# Reshaping a minibinder against a Streptomyces LexA-type domain

Target, a Streptomyces LexA repressor DNA-binding domain-containing protein (possibly just one domain of it): MHRVEHLTDIQERILRCIRQAIVDHGEAPTVREIGDAVGMSSRSSVHYQLVELEAKHAIVREPGRSRGIRLA

Starting design, a 90-residue minibinder: SELLEAYAKFSDDEKKVLYKYIDELDELEKKSKKYSKKELKKKIKKILNKAIKELGEDKKKAIVTEIRYAPPYDEDDIFGEVLREIQNSQ

Folding the sequences together gives this model.
Amino acid sequence: MHRVEHLTDIQERILRCIRQAIVDHGEAPTVREIGDAVGMSSRSSVHYQLVELEAKHAIVREPGRSRGIRLA
Amino acid sequence: SELLEAYAKFSDDEKKVLYKYIDELDELEKKSKKYSKKELKKKIKKILNKAIKELGEDKKKAIVTEIRYAPPYDEDDIFGEVLREIQNSQ
Repeated sequence: MHRVEHLTDIQERILRCIRQAIVDHGEAPTVREIGDAVGMSSRSSVHYQLVELEAKHAIVREPGRSRGIRLA
Repeated sequence: SELLEAYAKFSDDEKKVLYKYIDELDELEKKSKKYSKKELKKKIKKILNKAIKELGEDKKKAIVTEIRYAPPYDEDDIFGEVLREIQNSQ
């Protein structure tokens, strides 16, 4: 069982956005939707944070899918 | 994972280059309705080939992997088509 380690402030906001989208709509948000929710306009900036979240075992991503983020 | 393994193949400077091209693809996607499918595929291929040339042909597989995870798109969409074509060609 993996523990979620230290998350930065923005990483916590992104993870909360993912959780809320799953609760509200039954599916994960897209990268664009995440950026809009947390105030990041660059897709590469959101991507960087998602890579960090995956490295910290908070999420898993399915390649080639716009809503392929899953909570670990 | 596949993503983390591909990501680890890039130095910090190479990641900056990769992110530049990811952002170029994002800007192209925002304007994609302006282009026919044929024109869009040509523009996507041009950006990807520039990334491969700048980062190195030996990193082509890693570049394709990173981009598959960066833009939120289905593998059957036009970006997925171009990525498969790049991966399968020389």

The site has a basic, polar patch (target Arg32, Ser42, Arg43 and Ser44), which faces binder helix 2. Further along the target's surface, His47, Tyr48, Val51, Glu54 and Ala55 meet binder helices 1, 2 and 4. The target's strand and loop from Arg61 onward lie against the end of binder helix 4 and the loop that follows.

All structures and effects described here are model predictions, untested by experiment. Each variant is built from, and compared with, the best design so far, called the baseline.

## 1. S1V + E75R

Binder Ser1 hydrogen-bonds to target Glu54, while binder Glu75 rests on target Gly64, pairing backbone to backbone. The variant is predicted to bind worse and is set aside. It has no reliable pose, though valine's lack of a hydroxyl for Glu54 may contribute.

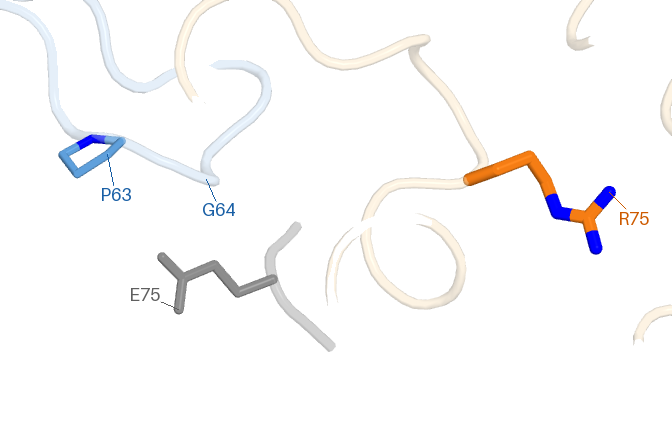
E75R near target Pro63 and Gly64, overlaid on the earlier pose, with the old side chain gray, the new one orange and target residues blue. Only one of the repeated predictions is pictured each time, with dashes for its possible hydrogen bonds; the text counts only contacts that most of the models share.

## 2. D26N + E29M

Binder Asp26 and Glu29, in helix 2, each form salt bridges with target Arg32 and Arg43. Replacing both is expected to hurt, so the baseline stays. The model cannot place this variant with confidence; neutral side chains probably complement the arginines less well than acids do.

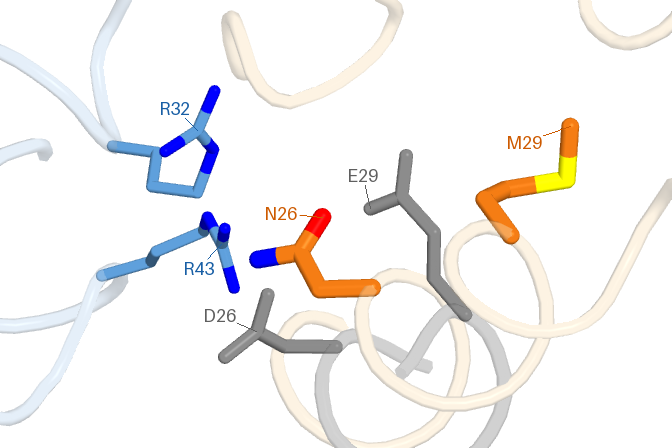
D26N + E29M beside target Arg32 and Arg43.

## 3. Y69W + A70T

In binder helix 4, Tyr69 lies along target Arg61, Glu62 and Pro63, with a backbone hydrogen bond to Arg61, and Ala70 touches target His47. Predicted binding is about the same, and neither change is kept. Trp69 retains only Pro63, whereas Thr70 adds hydrogen bonds to His47 and, through its backbone, target Arg43. Gains and losses may cancel.

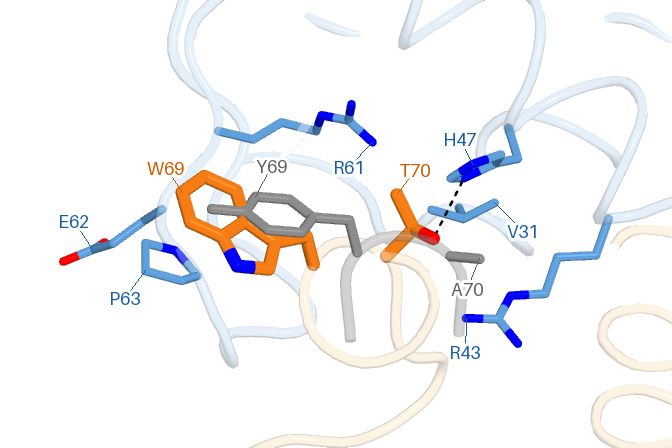
Y69W + A70T with target Arg43, His47, Arg61 and Pro63.

## 4. E29D + D74E

Binder Glu29 bridges to target Arg32 and Arg43, and Asp74 in the binder's loop just grazes target Gly64. This variant is a better predicted binder and becomes the baseline. The shorter Asp29 pairs with Arg32 alone, and Glu74 has no lasting contact. These contacts do not explain the gain.

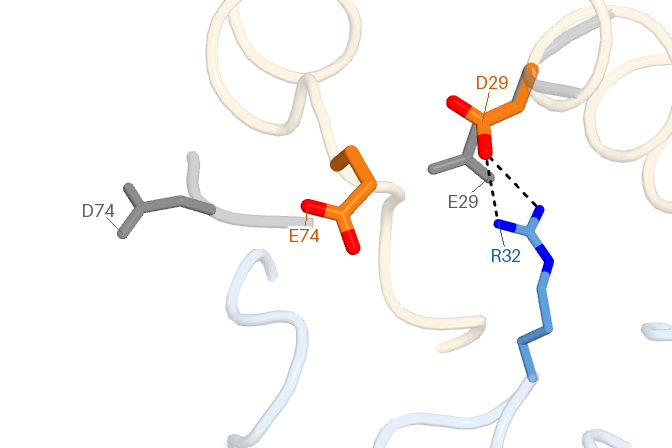
E29D + D74E with target Arg32, the old binder overlaid on the new pose.

## 5. L3H + Y7F

In the baseline's helix 1, Leu3 sits against target Val51, and Tyr7 against target Tyr48 and Val51. The pair is predicted to weaken binding and is dropped. His3 leaves Val51, hydrogen-bonding to target Glu54 and touching target Arg61, while Phe7 loses Tyr48. The new polar contact may not repay the thinner hydrophobic cover.

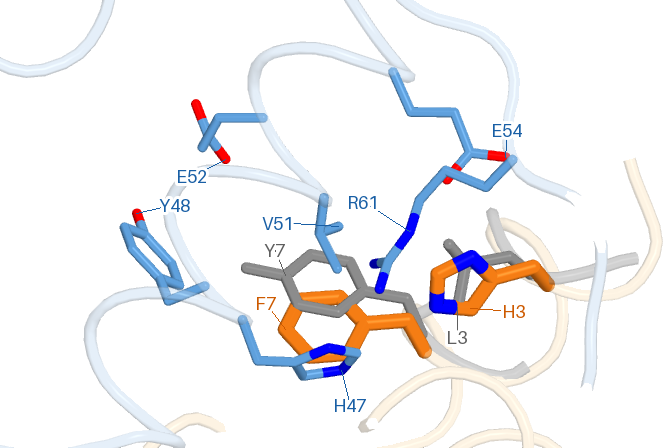
L3H + Y7F among target Tyr48, Val51, Glu54 and Arg61.

## 6. N49D + P71F + I78V

Binder Asn49 (helix 3) and Ile78 (helix 5) make no steady target contact; Pro71, in the loop, only brushes target Val31, Arg43, Arg65 and Ser66. The variant is predicted to bind far better, and all three changes carry forward.

Phe71 now rests on Arg43, binder Pro72 gains target Val31 and Arg65, and binder Leu4 gains target Glu54. Binder Arg68 releases target Pro63 and Gly64, while Asp49 and Val78 stay off the interface. An aromatic ring suits arginine's flat, positive group, making Phe71 a plausible contributor, but its effect is not isolated.

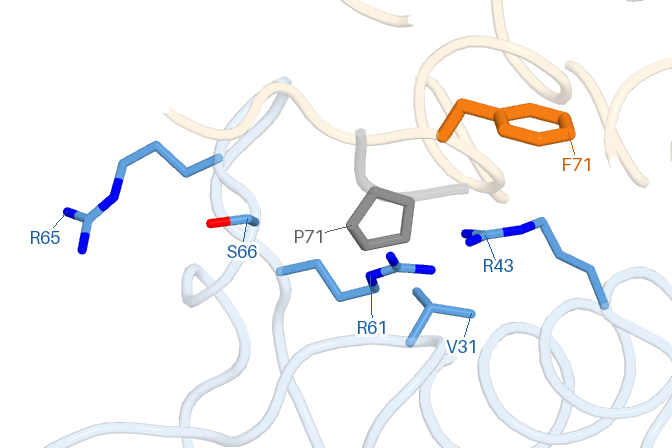
P71F with target Val31, Arg43, Arg65 and Ser66.

## 7. L4D + D23E + F71V

Binder Leu4 touches target Glu54 and Ala55, and binder Phe71 touches target Arg43. Asp23, in binder helix 2, hydrogen-bonds to target Ser42 and Ser44 and the backbone of Arg43 and Ser44. The result is a far poorer predicted binder and is discarded. No trustworthy pose emerges. Charge repulsion at Glu54, an overlong acid at 23 and the missing ring could each matter.

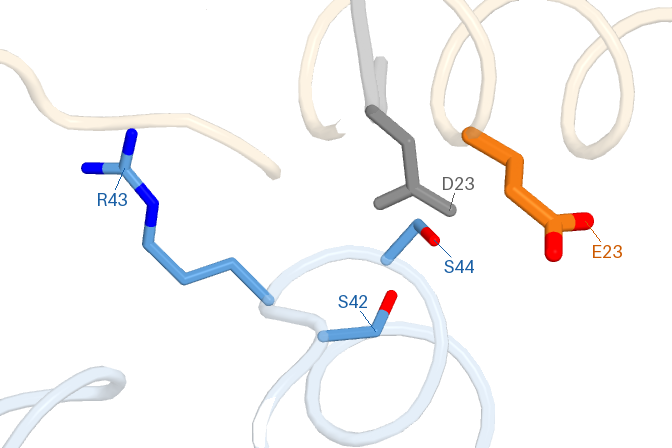
D23E beside target Ser42, Arg43 and Ser44.

## 8. I22W + P72H

Binder Ile22, in helix 2, fits against target Arg43 and Ser44; binder Pro72 meets target Val31, Arg65 and Ser66. These changes are expected to hurt greatly, and the baseline stands. With the pose uncertain, one can only suggest that tryptophan crowds the site or that losing proline loosens the loop.

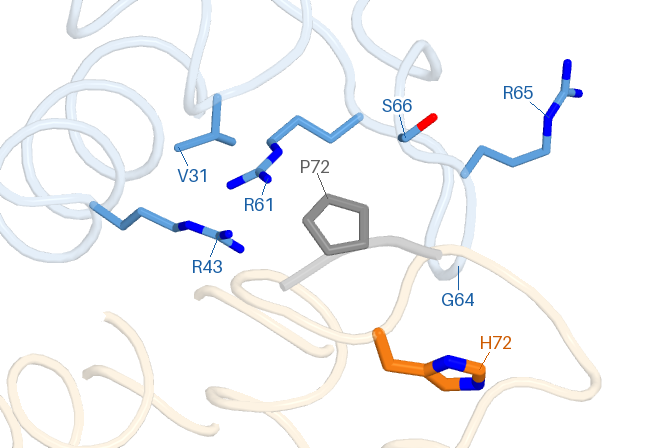
P72H with target Val31, Arg65 and Ser66.

## 9. D23S + K30E + F71I

Binder Asp23 bonds to the target's Ser42 to Ser44 segment, binder Lys30 sits near the like-charged target Arg32, and binder Phe71 covers target Arg43. The variant is predicted to bind much worse and is not kept. It finds no dependable placement. Any benefit of an acid near Arg32 may be outweighed by losing the carboxylate at 23 or the ring at 71.

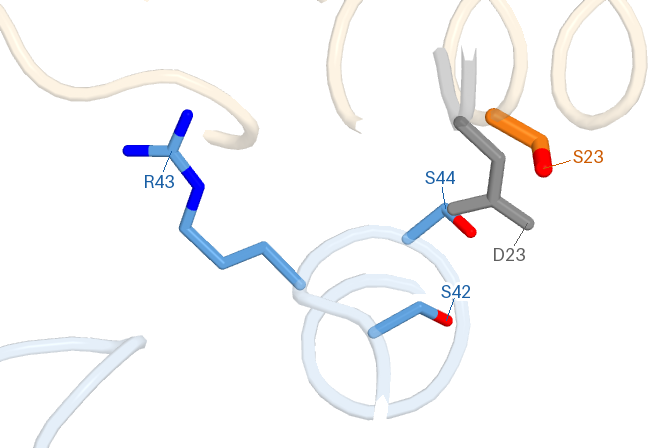
D23S next to target Ser42, Arg43 and Ser44.

## 10. I22V + D23L

Binder Ile22 leans on target Arg43 and Ser44, where its neighbor Asp23 supplies hydrogen bonds. Changing both is predicted to weaken binding sharply, leaving the baseline in place. The new contacts are uncertain, but leucine's side chain cannot accept hydrogen bonds, and valine offers less packing surface.

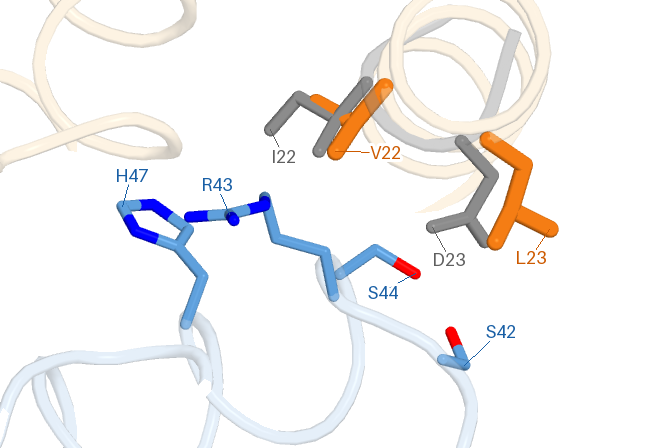
I22V + D23L overlaid on the earlier pose, with target Ser42, Arg43, Ser44 and His47.

## 11. L3N + Y7M + P72Y

Binder Leu3 and Tyr7 share target Val51; in this baseline Tyr7 also touches target Tyr48 and hydrogen-bonds to target Glu52. Binder Pro72 contacts target Val31, Arg65 and Ser66. This is a much poorer predicted binder and is dropped.

Asn3 trades Val51 for a hydrogen bond to target Glu54, and Met7 keeps only Val51. Tyr72 adds target Arg61 and Ile69, yet binder Tyr73 loses its backbone bonds to target Gly64 and Ser66. The larger residue may gain contacts at its neighbor's expense.

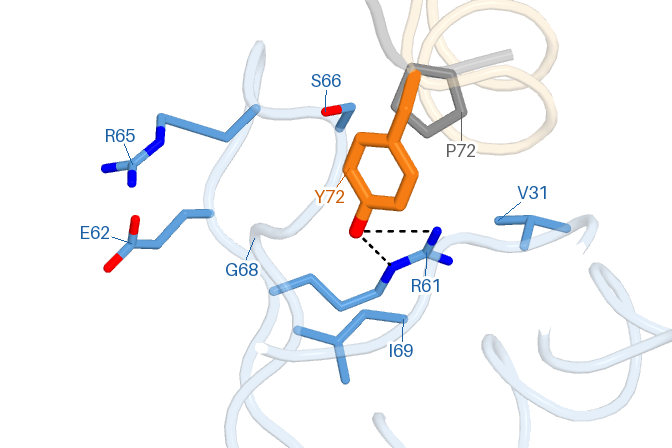
P72Y among target Val31, Arg61, Arg65, Ser66 and Ile69.

## 12. E2Y + Y7S

In binder helix 1, Glu2 hardly reaches target Pro63, whereas Tyr7 engages target Tyr48, Val51 and Glu52. The variant is predicted to bind far worse, so neither change stays. Tyr2 merely skims target Glu54, Ser7 scarcely meets Val51, and binder Tyr73 loses its backbone bond to target Gly64. Serine is probably too short to replace tyrosine, despite its hydroxyl.

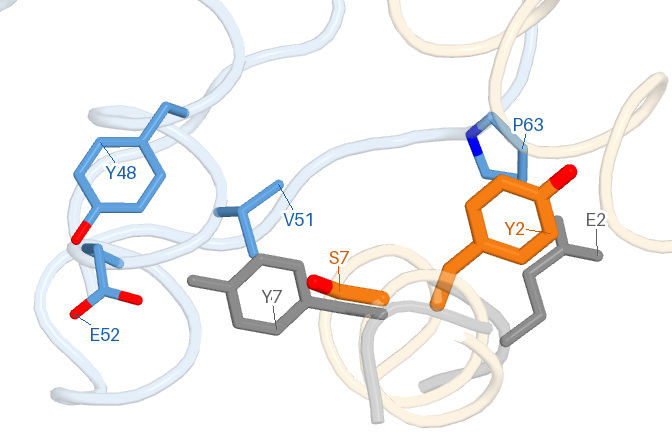
E2Y + Y7S with target Tyr48, Val51, Glu52 and Pro63.

## 13. S1D + Y73E

Binder Ser1 hydrogen-bonds to target Glu54, and binder Tyr73 holds target Gly64 and Ser66 through its backbone. The pair is expected to hurt considerably and is set aside. The model settles on no clear pose. Asp1 may repel Glu54, and Glu73 may alter the loop shape that backbone pairing needs.

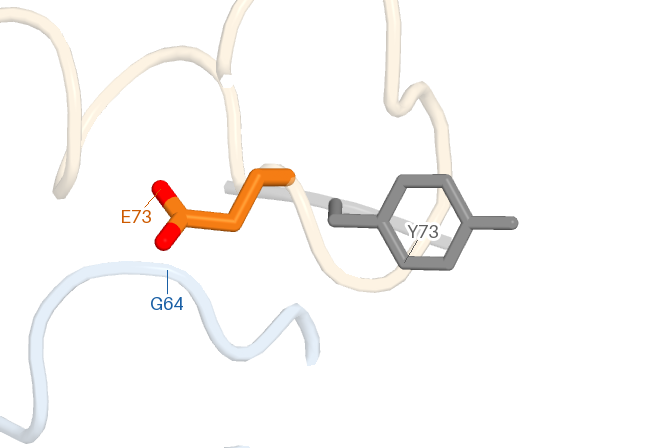
Y73E near target Gly64.

## 14. P72Y + E74L

In the binder's loop, Pro72 nestles against target Val31, Arg65 and Ser66, and Glu74 now touches Ser66 too. The changes are predicted to weaken binding greatly and are discarded. Tyr72 only grazes Ser66, Leu74 makes no stable contact, and backbone bonds from binder Tyr69 to target Arg61 and binder Tyr73 to target Gly64 disappear. Proline's rigidity may help position these neighbors.

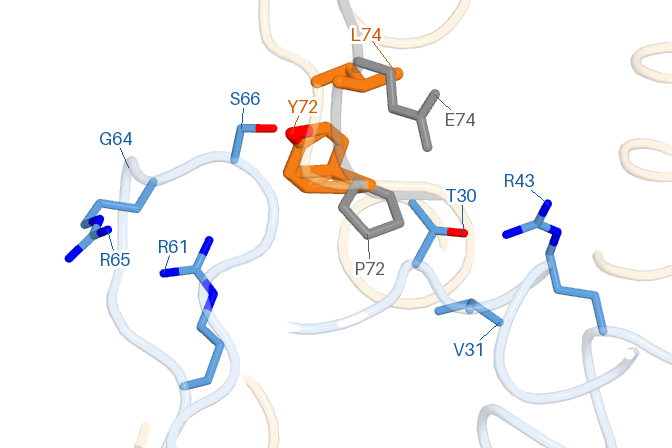
P72Y + E74L with target Val31, Arg61, Gly64, Arg65 and Ser66.

## 15. E66M + P72L

Binder Glu66, in helix 4, hydrogen-bonds to target His47, while binder Pro72 meets target Val31, Arg65 and Ser66. The variant is a far poorer predicted binder, and the baseline holds. Met66 and Leu72 keep only faint contact with His47 and Arg65, respectively. Binder Tyr69 also loses target Arg61, and binder Asp23 loses the target Arg43 backbone, suggesting that the disturbance spreads.

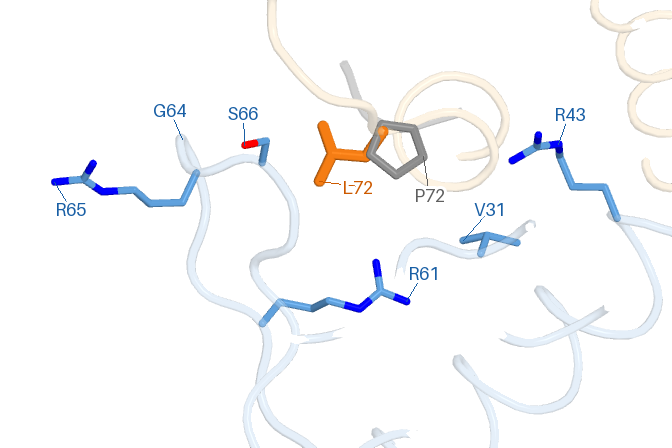
P72L with target Val31, Arg43, Arg61 and Arg65.

## 16. E66Q + Y69Q

Binder Glu66 bonds to target His47; binder Tyr69 lies on target Arg61 and Pro63. This variant is predicted to bind much worse and is not adopted. The glutamines preserve the His47 and Arg61 contacts, but Gln69 misses Pro63, and binder Ser1 loses target Glu54. Losing the charge at 66 or the ring at 69 may cost more than the similar contacts suggest.

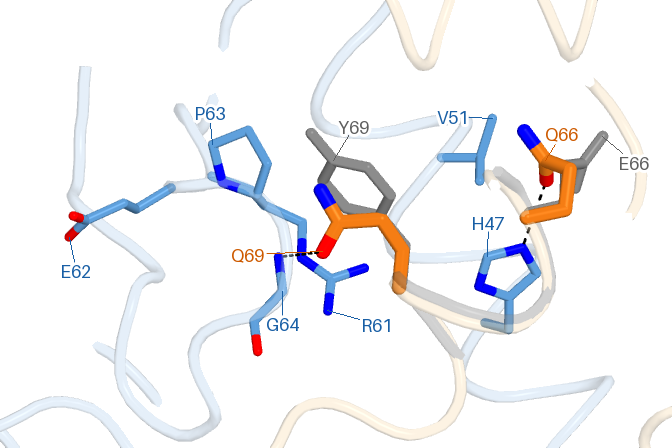
E66Q + Y69Q beside target His47, Arg61 and Pro63.

## 17. I22H + Y69V

Binder Ile22 contacts target Arg43 and Ser44, and binder Tyr69 spans target Arg61 and Pro63. Together the changes are expected to hurt greatly, so both are dropped. No reliable pose is available. Histidine may fit poorly in isoleucine's space, and valine lacks tyrosine's broad face.

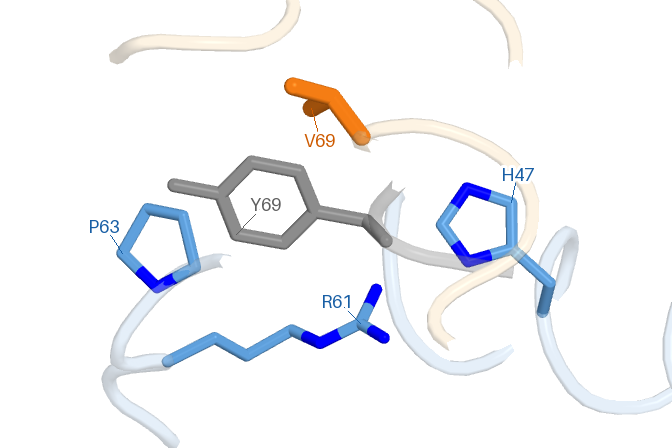
Y69V with target His47, Arg61 and Pro63.

## 18. F10L + Q87L

Neither binder Phe10, in the loop after helix 1, nor binder Gln87, in helix 5, consistently touches the target. The pair is predicted to strengthen binding and joins the baseline.

Both leucines also lack steady target contact. Elsewhere, binder Lys30 gains packing against target Arg32, binder Pro72 shifts from target Arg65 and Ser66 to Pro63, and binder Tyr73 pairs with the Pro63 backbone. Binder Leu4 loses target Glu54. An adjustment within the binder's fold is possible, but the contacts give no direct explanation.

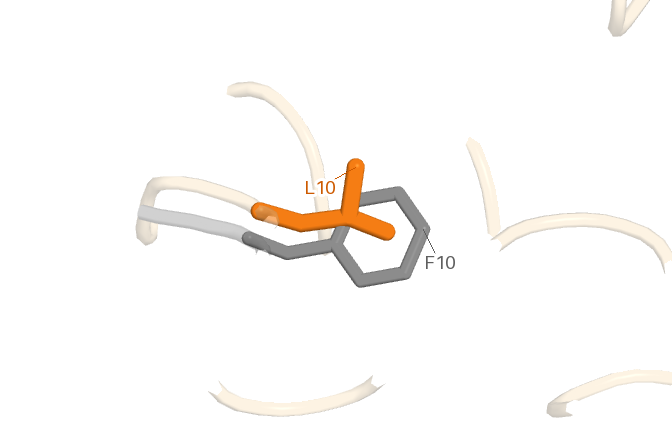
F10L, with no target residue close enough to draw.

## 19. Y7T + D29E + K61E

Binder Tyr7 engages target Tyr48, Val51 and Glu52, binder Asp29 pairs with target Arg32, and binder Lys61 (helix 4) has no regular target partner. The variant is predicted to bind far worse and is discarded.

Thr7 loses hold of the target, and binder Leu3 and Leu4 lose target Val51 and Ala55. Glu29 regains target Arg43, binder Glu66 adds packing against target His47, and Glu61 remains unengaged. The loosening of helix 1 probably outweighs the added salt bridge.

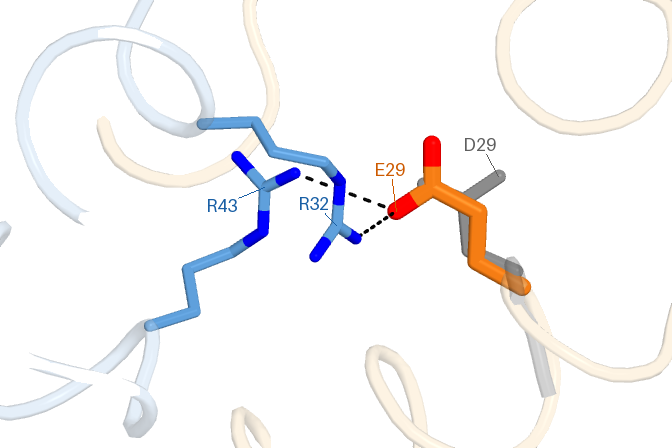
D29E beside target Arg32 and Arg43.

## The resulting design

The best design is variant 18, a far better predicted binder than the start. It carries F10L + E29D + N49D + P71F + D74E + I78V + Q87L.

Its sequence: SELLEAYAKLSDDEKKVLYKYIDELDELDKKSKKYSKKELKKKIKKILDKAIKELGEDKKKAIVTEIRYAFPYEEDDVFGEVLREILNSQ

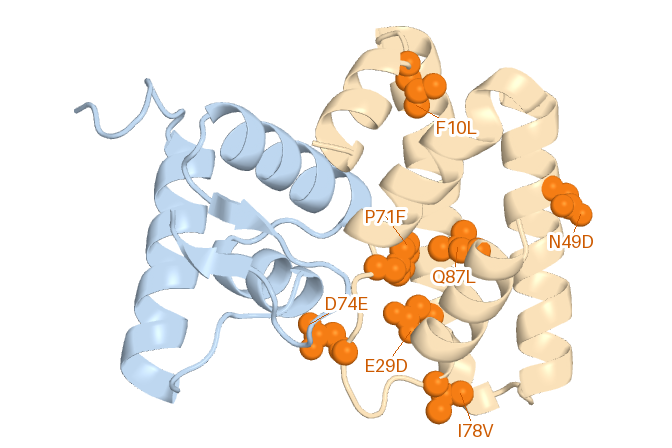
The final complex, with the target pale blue, the binder pale orange and side chains that differ from the start as orange spheres.

## What this target wants

Because every variant combines changes, preferences at single positions are inferences. Opposite target Arg32 and Arg43, the predictions favor acids at binder positions 26 and 29, with aromatic Phe71 against Arg43. Around target Ser44, they favor binder Ile22 for packing and the short acid Asp23 for hydrogen bonds. Binder Tyr19 also packs here but is never varied.

Along the target's His47 to Ala55 surface, the favored binder offers hydrophobic Leu3 and Leu4, the ring and hydroxyl of Tyr7, and Glu66 as a partner for His47. Against the target's Arg61 to Ser66 stretch, it offers aromatic Tyr69, compact and rigid Pro72, and the backbone of Tyr73.

The predictions argue against neutralizing the interface acids, replacing Ile22, Asp23 or Tyr7, removing the ring at 69 or 71, and putting bulky residues at 72. They favor preserving the fit of neighboring residues over simply adding contacts, and they leave room for gains from changes outside the interface.